The target is a pentapeptide repeat-containing protein from Corynebacterium, or possibly one domain of it. Its binding site consists mostly of loops, with a few helical residues, and mixes aromatic side chains with acidic ones.

Target sequence: MYKQTPDTWFQEFAGRDISGKDFSGYDLTGINLEASICRGCSFRGAMLAWAILHNAYMKPVIASSEQLAHCEGFEADASEAVGMSL

Starting minibinder, 67 residues: MLKRLKSMLLSDEFYDAQGLIEYYYNNDEITVPQLLAISQDLSPENKKIFGEFIRKMVYRKRKRLAQ

This is the structural model for those sequences.
């Protein structure tokens, strides 16, 4: 069971510095985090399927590889092609 | 339900499946993990299109529930 996610969050964070924000337990399906700075964010227990992570700064974060596997644009290694689909 | 939706997504019924998916999603009859499961074999082009649909569908439901 996920915490109820404000509808305003879908576009609120793109391009912004949200370092340290605690997203634990939220349903973030489809959230737009493109080009955001998410260093220190927690995604513990969150649903991240179809989230947009193109150019997002995700190191370090609290999240499992399984949570991130279904995001769009997540790159595990900076040497990989930007925009690789999951 | 899931087998039919997956079959439609892999055929010329791809867009018709989206309408049924939203109906089921709005009625809490299909979950996000189930949506991931039925979408895994889509072409790269259709995965992108489907992802755009899912994001819009989820947004519409959340806006409706926020009222």
């Amino acid at each position: 069971m996920y915490k109820q996610t404000p509808d305003t969050w879908f576009q609120e964070f793109a391009g912004r510095d949200i370092s340290g924000k605690d997203f634990s337990g939220y349903d973030l399906t489809g959230i737009n985090l493109e080009a955001s700075i998410c260093r220190g964010c927690s995604f513990r227990g969150a649903m991240l399927a179809w989230a947009i992570l193109h150019n997002a700064y995700m190191k370090p974060v609290i999240a499992s590889s399984e949570q991130l596997a279904h995001c769009e644009g997540f790159e595990a290694d900076a040497s990989e092609a930007v925009g690789m689909s999951l | 339900m899931l087998k039919r939706l997956k079959s439609m997504l892999l055929s010329d019924e791809f867009y018709d499946a989206q309408g049924l998916i939203e109906y089921y999603y709005n009625n809490d009859e299909i979950t996000v993990p189930q949506l991931l499961a039925i979408s895994q074999d889509l072409s790269p082009e259709n995965k992108k299109i489907f992802g755009e649909f899912i994001r819009k569908m989820v947004y519409r439901k959340r806006k409706r529930l926020a009222q």

The binder lays helices 3 and 4 across a surface that includes target Phe10, Asp27, Trp50, His70 and Glu72. All structures and binding outcomes here are computational estimates, and none has been measured. Each variant changes the template, the best binder so far, and its changes are kept only if it improves on that template.

We begin with p.Gly51Ala + p.Tyr59Phe, in helix 4. Binder Gly51 grazes target Trp50, and Tyr59 rests against target Phe10. This binder should bind more avidly than the starting design, and it becomes the template. Both new residues keep the old contacts, while binder Arg62 shifts its packing from target Asp27 to Asp7. Alanine may steady the helix, and the tyrosine hydroxyl seems dispensable, but we cannot separate the two effects.

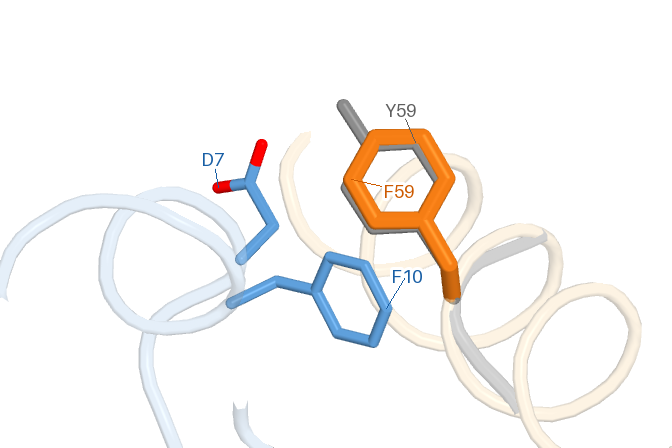
The p.Tyr59Phe change, with the old side chain in gray, the new one in orange, and target Asp7 and Phe10 in blue. The close-ups each come from a single predicted structure, whose polar contacts are dashed; the description keeps to bonds found in a majority of the models.

Consider p.Leu36Trp + p.Lys63Tyr. In helix 3, binder Leu36 contacts target Ala49, Trp50 and His70; in helix 4, Lys63 just reaches target Asp7. Under this variant, interaction is predicted to be favoured, so it becomes the template. Trp36 gives up target Ala49, keeps the other two contacts and hydrogen-bonds to His70, while Tyr63 settles against target Asp7. The indole offers both a broad face and a hydrogen-bond donor, though either new ring could account for the gain.

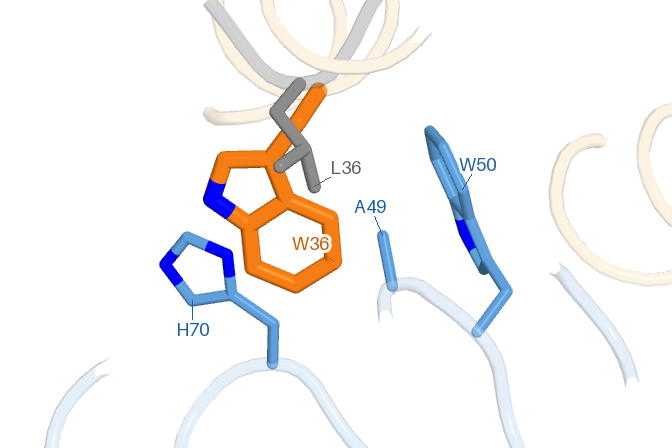
The p.Leu36Trp change beside target Ala49, Trp50 and His70.

In p.Leu35Lys + p.Leu65Glu, binder Leu35 starts against target Trp50, and Leu65, late in helix 4, brushes target Gln4. After these changes, the binder likely binds far more loosely. No reliable bound arrangement emerges. Putting a charge into the nonpolar packing around target Trp50 is a plausible cause.

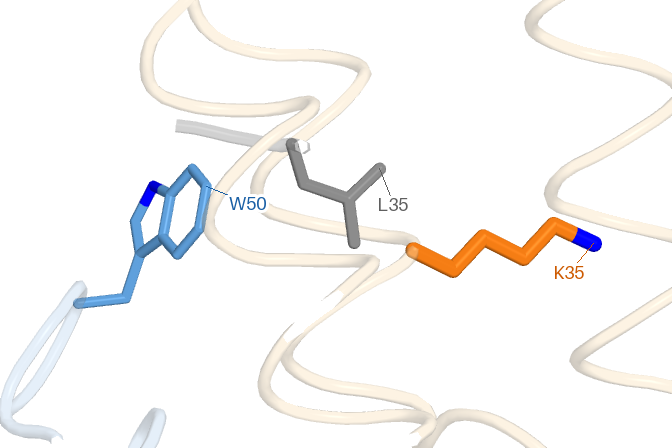
The p.Leu35Lys change near target Trp50, laid onto the template's pose.

Next is p.Trp36Arg + p.Ala66Lys. Binder Trp36 engages target Trp50 and His70, while Ala66, at the end of helix 4, skims target Asp7. Predicted binding is much weaker, and the binder cannot be placed with confidence. Arginine can donate hydrogen bonds, but it probably replaces the indole's packing poorly.

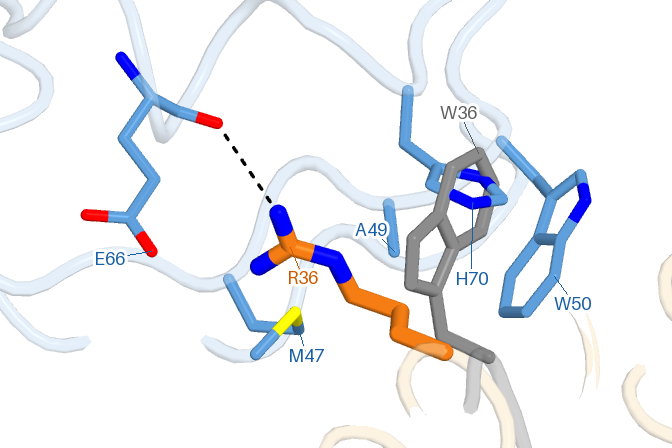
The p.Trp36Arg change with target Met47, Ala49, Trp50, Glu66 and His70.

Now take p.Ile54Val + p.Arg55Ser, in helix 4. Binder Ile54 lies against target Trp50. Arg55 contacts target Phe10, Gly30 and Ile52, hydrogen-bonds to the Trp50 backbone and forms a salt bridge with Glu72. Owing to these changes, the modelled complex weakens greatly. Val54 still meets target Trp50, but Ser55 reaches only target Gly30, hydrogen-bonding to its backbone. The binder shifts, making some new contacts while its Val32 and Pro33 leave target Met47. Serine seems too short to bridge the site as arginine does.

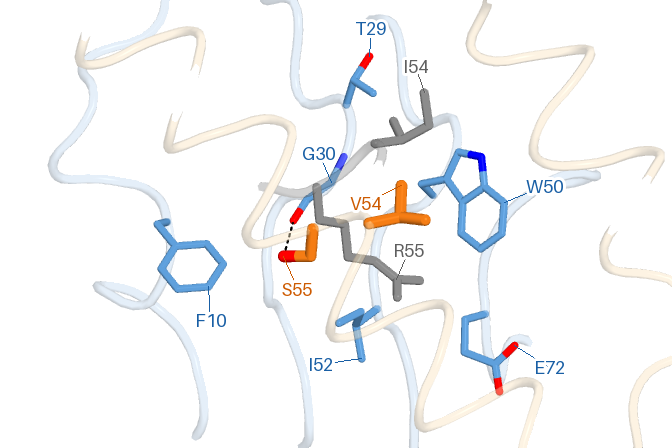
The p.Ile54Val + p.Arg55Ser changes among target Phe10, Gly30, Trp50, Ile52 and Glu72.

The variant p.Tyr25Arg + p.Ala66Val alters two light contacts: binder Tyr25, in helix 2, with target Asp27, and binder Ala66 with target Asp7. This binder should bind far less avidly than the template. Its placement is uncertain, and such faint original contacts do not explain the loss.

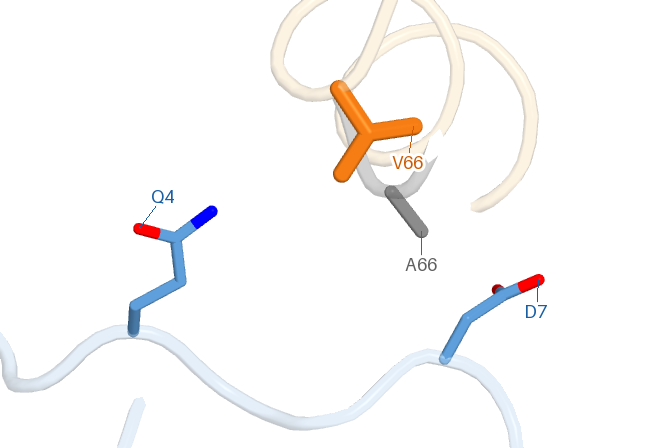
The p.Ala66Val change near target Gln4 and Asp7.

With p.Phe50Tyr + p.Phe59Thr, we change two rings on helix 4: binder Phe50, against target Trp50, and binder Phe59, against target Phe10. Under this variant, interaction is expected to be disfavoured. Tyr50 keeps its partner, but Thr59 has no steady contact, and target Phe10 now meets binder Arg62 in place of Arg55. Losing the ring-to-ring packing may be the cost, although the added hydroxyl on Tyr50 could contribute.

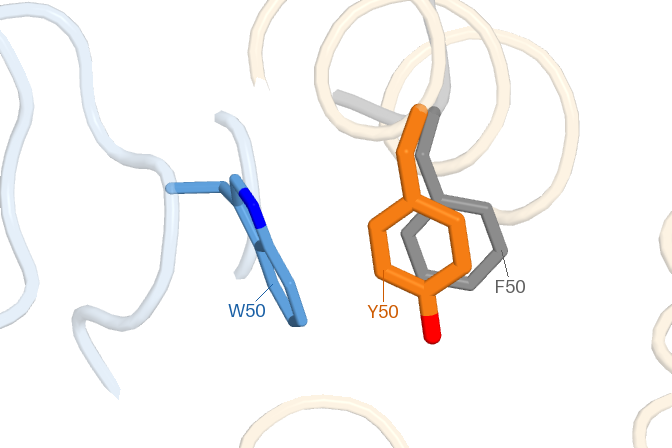
The binder's p.Phe50Tyr change beside target Trp50.

In p.Ala51Trp + p.Ile54Met, both binder positions face target Trp50, with Ala51 touching lightly and Ile54 fitting closely. After these changes, the binder likely binds much more loosely. There is no dependable model of the complex. An indole may not fit where a methyl group sits, and flexible methionine may support the target's ring less well.

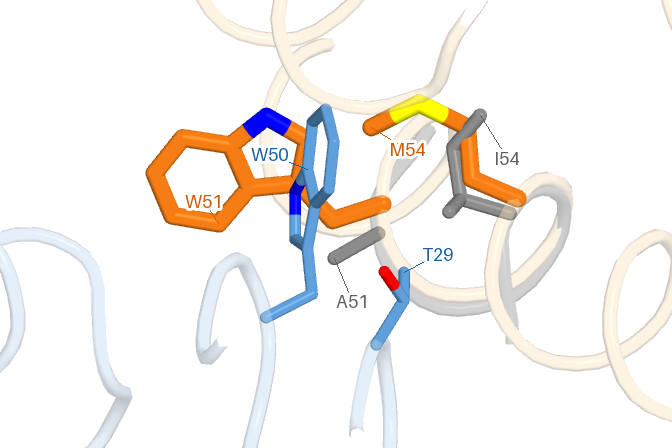
The p.Ala51Trp + p.Ile54Met changes near target Thr29 and Trp50, laid onto the template's pose.

Turn to p.Arg55Asn + p.Arg62Phe. Binder Arg55 pairs with target Glu72. Further along helix 4, Arg62 contacts target Thr5 and Asp7, hydrogen-bonds to the backbones of Asp27 and Thr29, and forms a salt bridge with Asp27. Computed binding is far weaker, with no trustworthy placement. Neither replacement is charged, so losing both salt bridges is a likely reason.

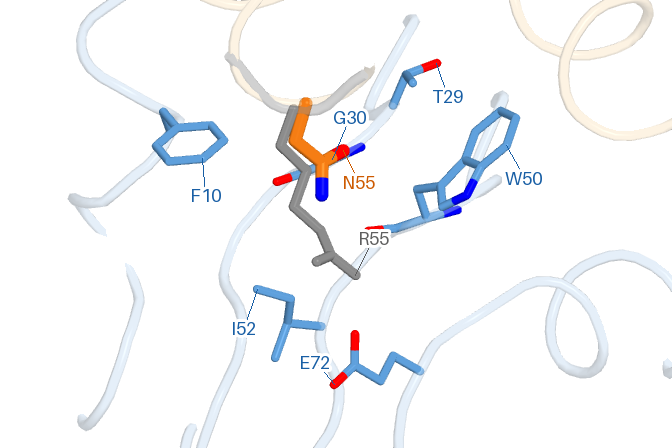
The p.Arg55Asn change on the template's pose, with target Phe10, Gly30, Trp50, Ile52 and Glu72.

The pair p.Phe50Ser + p.Phe59Ile replaces the binder rings that meet target Trp50 and Phe10, respectively. Owing to these changes, the complex is predicted to weaken sharply, and its geometry is unresolved. Small, polar serine probably leaves a gap, while isoleucine is nonpolar but lacks a flat face.

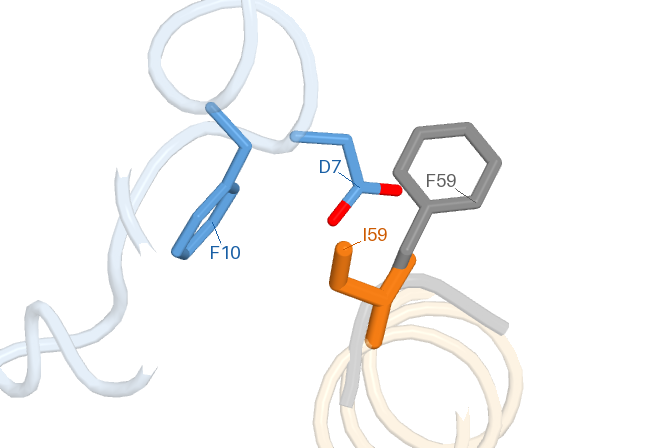
The p.Phe59Ile change beside target Asp7 and Phe10.

In p.Phe59Leu + p.Arg62Met, binder Phe59 starts against target Phe10, and Arg62 bonds to target Asp27 and Thr29. This binder should bind much less avidly than the template, and no convincing bound position is found. Methionine is long but cannot reproduce arginine's polar bonds, which may compound the loss of the ring.

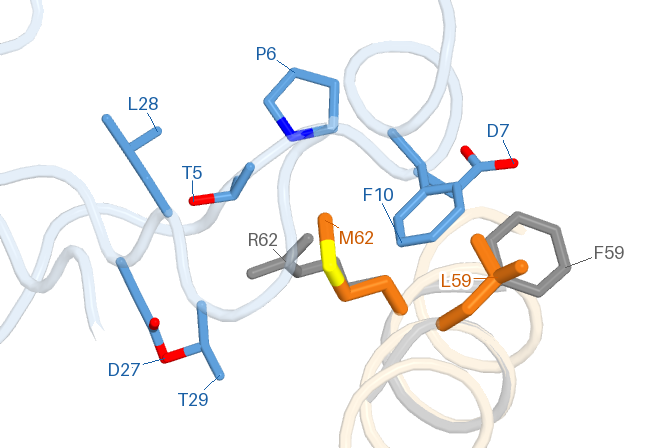
The p.Phe59Leu + p.Arg62Met changes on the template's pose, with target Thr5, Asp7, Phe10, Asp27 and Thr29.

Back in helix 3, we try p.Leu35Ile + p.Trp36Leu. Both template residues contact target Trp50, and Trp36 also bonds to target His70. Under this variant, interaction is predicted to be strongly disfavoured. Both replacements keep their packing partners, but the hydrogen bond disappears. Further away, binder Arg55 and Phe59 lose target Phe10, while binder Arg62 trades target Thr5 for Phe10. The missing indole, or isoleucine's branch close to the backbone, may alter how the whole binder sits.

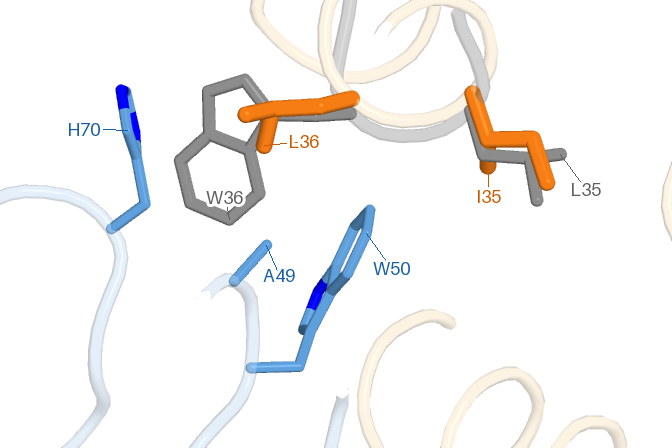
The p.Leu35Ile + p.Trp36Leu changes beside target Ala49, Trp50 and His70.

Consider p.Arg55Glu + p.Leu65Met. Binder Arg55 forms the salt bridge to target Glu72, and Leu65 grazes target Gln4. After these changes, the binder likely binds far more loosely. The new contacts cannot be read reliably, but reversing the charge would presumably turn attraction to target Glu72 into repulsion.

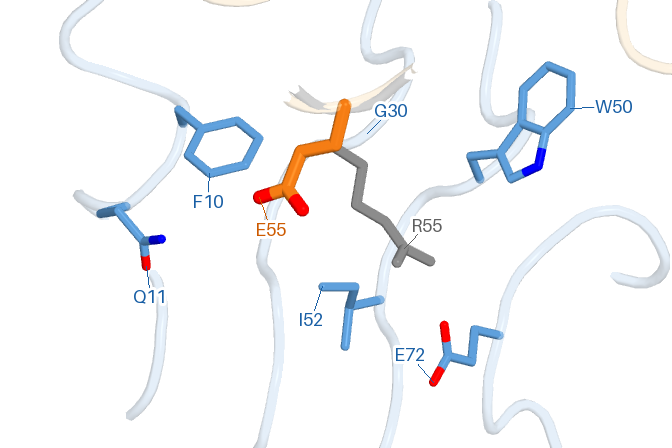
The p.Arg55Glu change on the template's pose, with target Phe10, Gly30, Trp50, Ile52 and Glu72.

In p.Val32Thr + p.Leu35Ile, both in helix 3, binder Val32 starts among target Thr29, Met47 and Trp50, and Leu35 adjoins that same tryptophan. Predicted binding is much weaker. Thr32 hydrogen-bonds to target Asp27 and Thr29 but leaves Met47 and Trp50. Binder Ile35 keeps its contact, while Arg55 loses target Phe10 and Gly30. New hydrogen bonds apparently fail to repay lost packing, although p.Leu35Ile, shared with an earlier predicted loss, may itself be responsible.

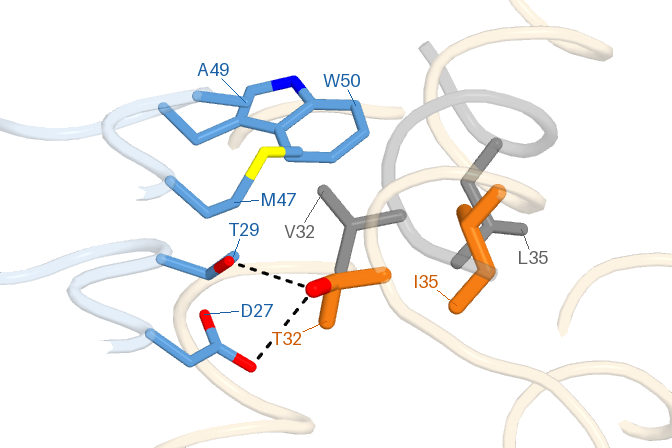
The p.Val32Thr + p.Leu35Ile changes among target Asp27, Thr29, Met47, Ala49 and Trp50.

Next, p.Leu35Met + p.Trp36Thr replaces two binder residues against target Trp50, the second also bonded to target His70. Owing to these changes, the computed complex weakens greatly, leaving the binder's position in doubt. Threonine is probably too short to span both target rings, and methionine's share is unknown.

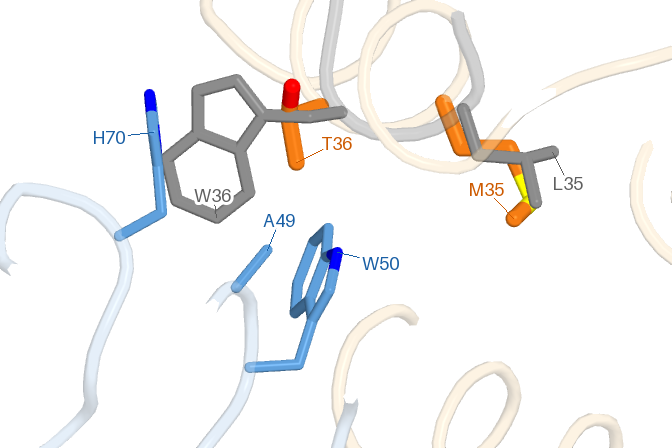
The p.Leu35Met + p.Trp36Thr changes beside target Ala49, Trp50 and His70.

Now take p.Ala51Leu + p.Arg55Gln. Binder Ala51 brushes target Trp50, while Arg55 bonds to that residue's backbone and to target Glu72. This binder should bind far less avidly than the template, and no clear arrangement emerges. Glutamine can hydrogen-bond but lacks arginine's charge and reach, and leucine may crowd the interface.

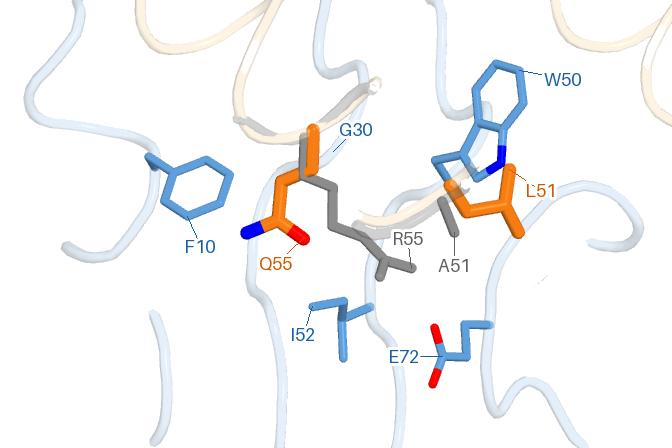
The p.Ala51Leu + p.Arg55Gln changes on the template's pose, with target Phe10, Gly30, Trp50, Ile52 and Glu72.

The best design overall carries p.Leu36Trp + p.Gly51Ala + p.Tyr59Phe + p.Lys63Tyr. Its interface is modelled with confidence, and it is predicted to bind far better than the starting design.

Final sequence: MLKRLKSMLLSDEFYDAQGLIEYYYNNDEITVPQLWAISQDLSPENKKIFAEFIRKMVFRKRYRLAQ

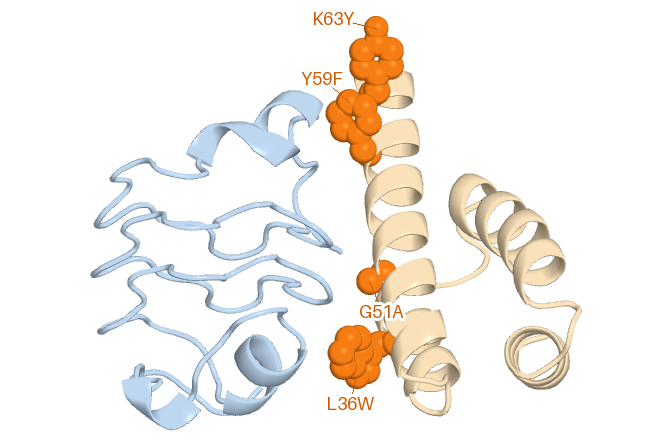
The whole final complex, with the target in pale blue, the binder in pale orange and side chains that differ from the start as orange spheres.

What does this target want? Because the changes come in pairs, each position's role remains an inference. The predictions favour a nonpolar cradle for target Trp50, built from binder Val32, Leu35, Phe50 and Ile54, together with Trp36, which also hydrogen-bonds to target His70. They favour long, positive arginines at binder positions 55 and 62, reaching target Glu72 and Asp27, respectively, as well as the loop backbones. They also favour a small alanine at binder position 51, phenylalanine at 59 against target Phe10, and tyrosine at 63 against target Asp7.

The same predictions argue against adding charge or polarity to the cradle, reshaping binder Leu35, putting bulk at position 51, removing the rings at 36 and 59, or replacing either arginine with something shorter, neutral or acidic.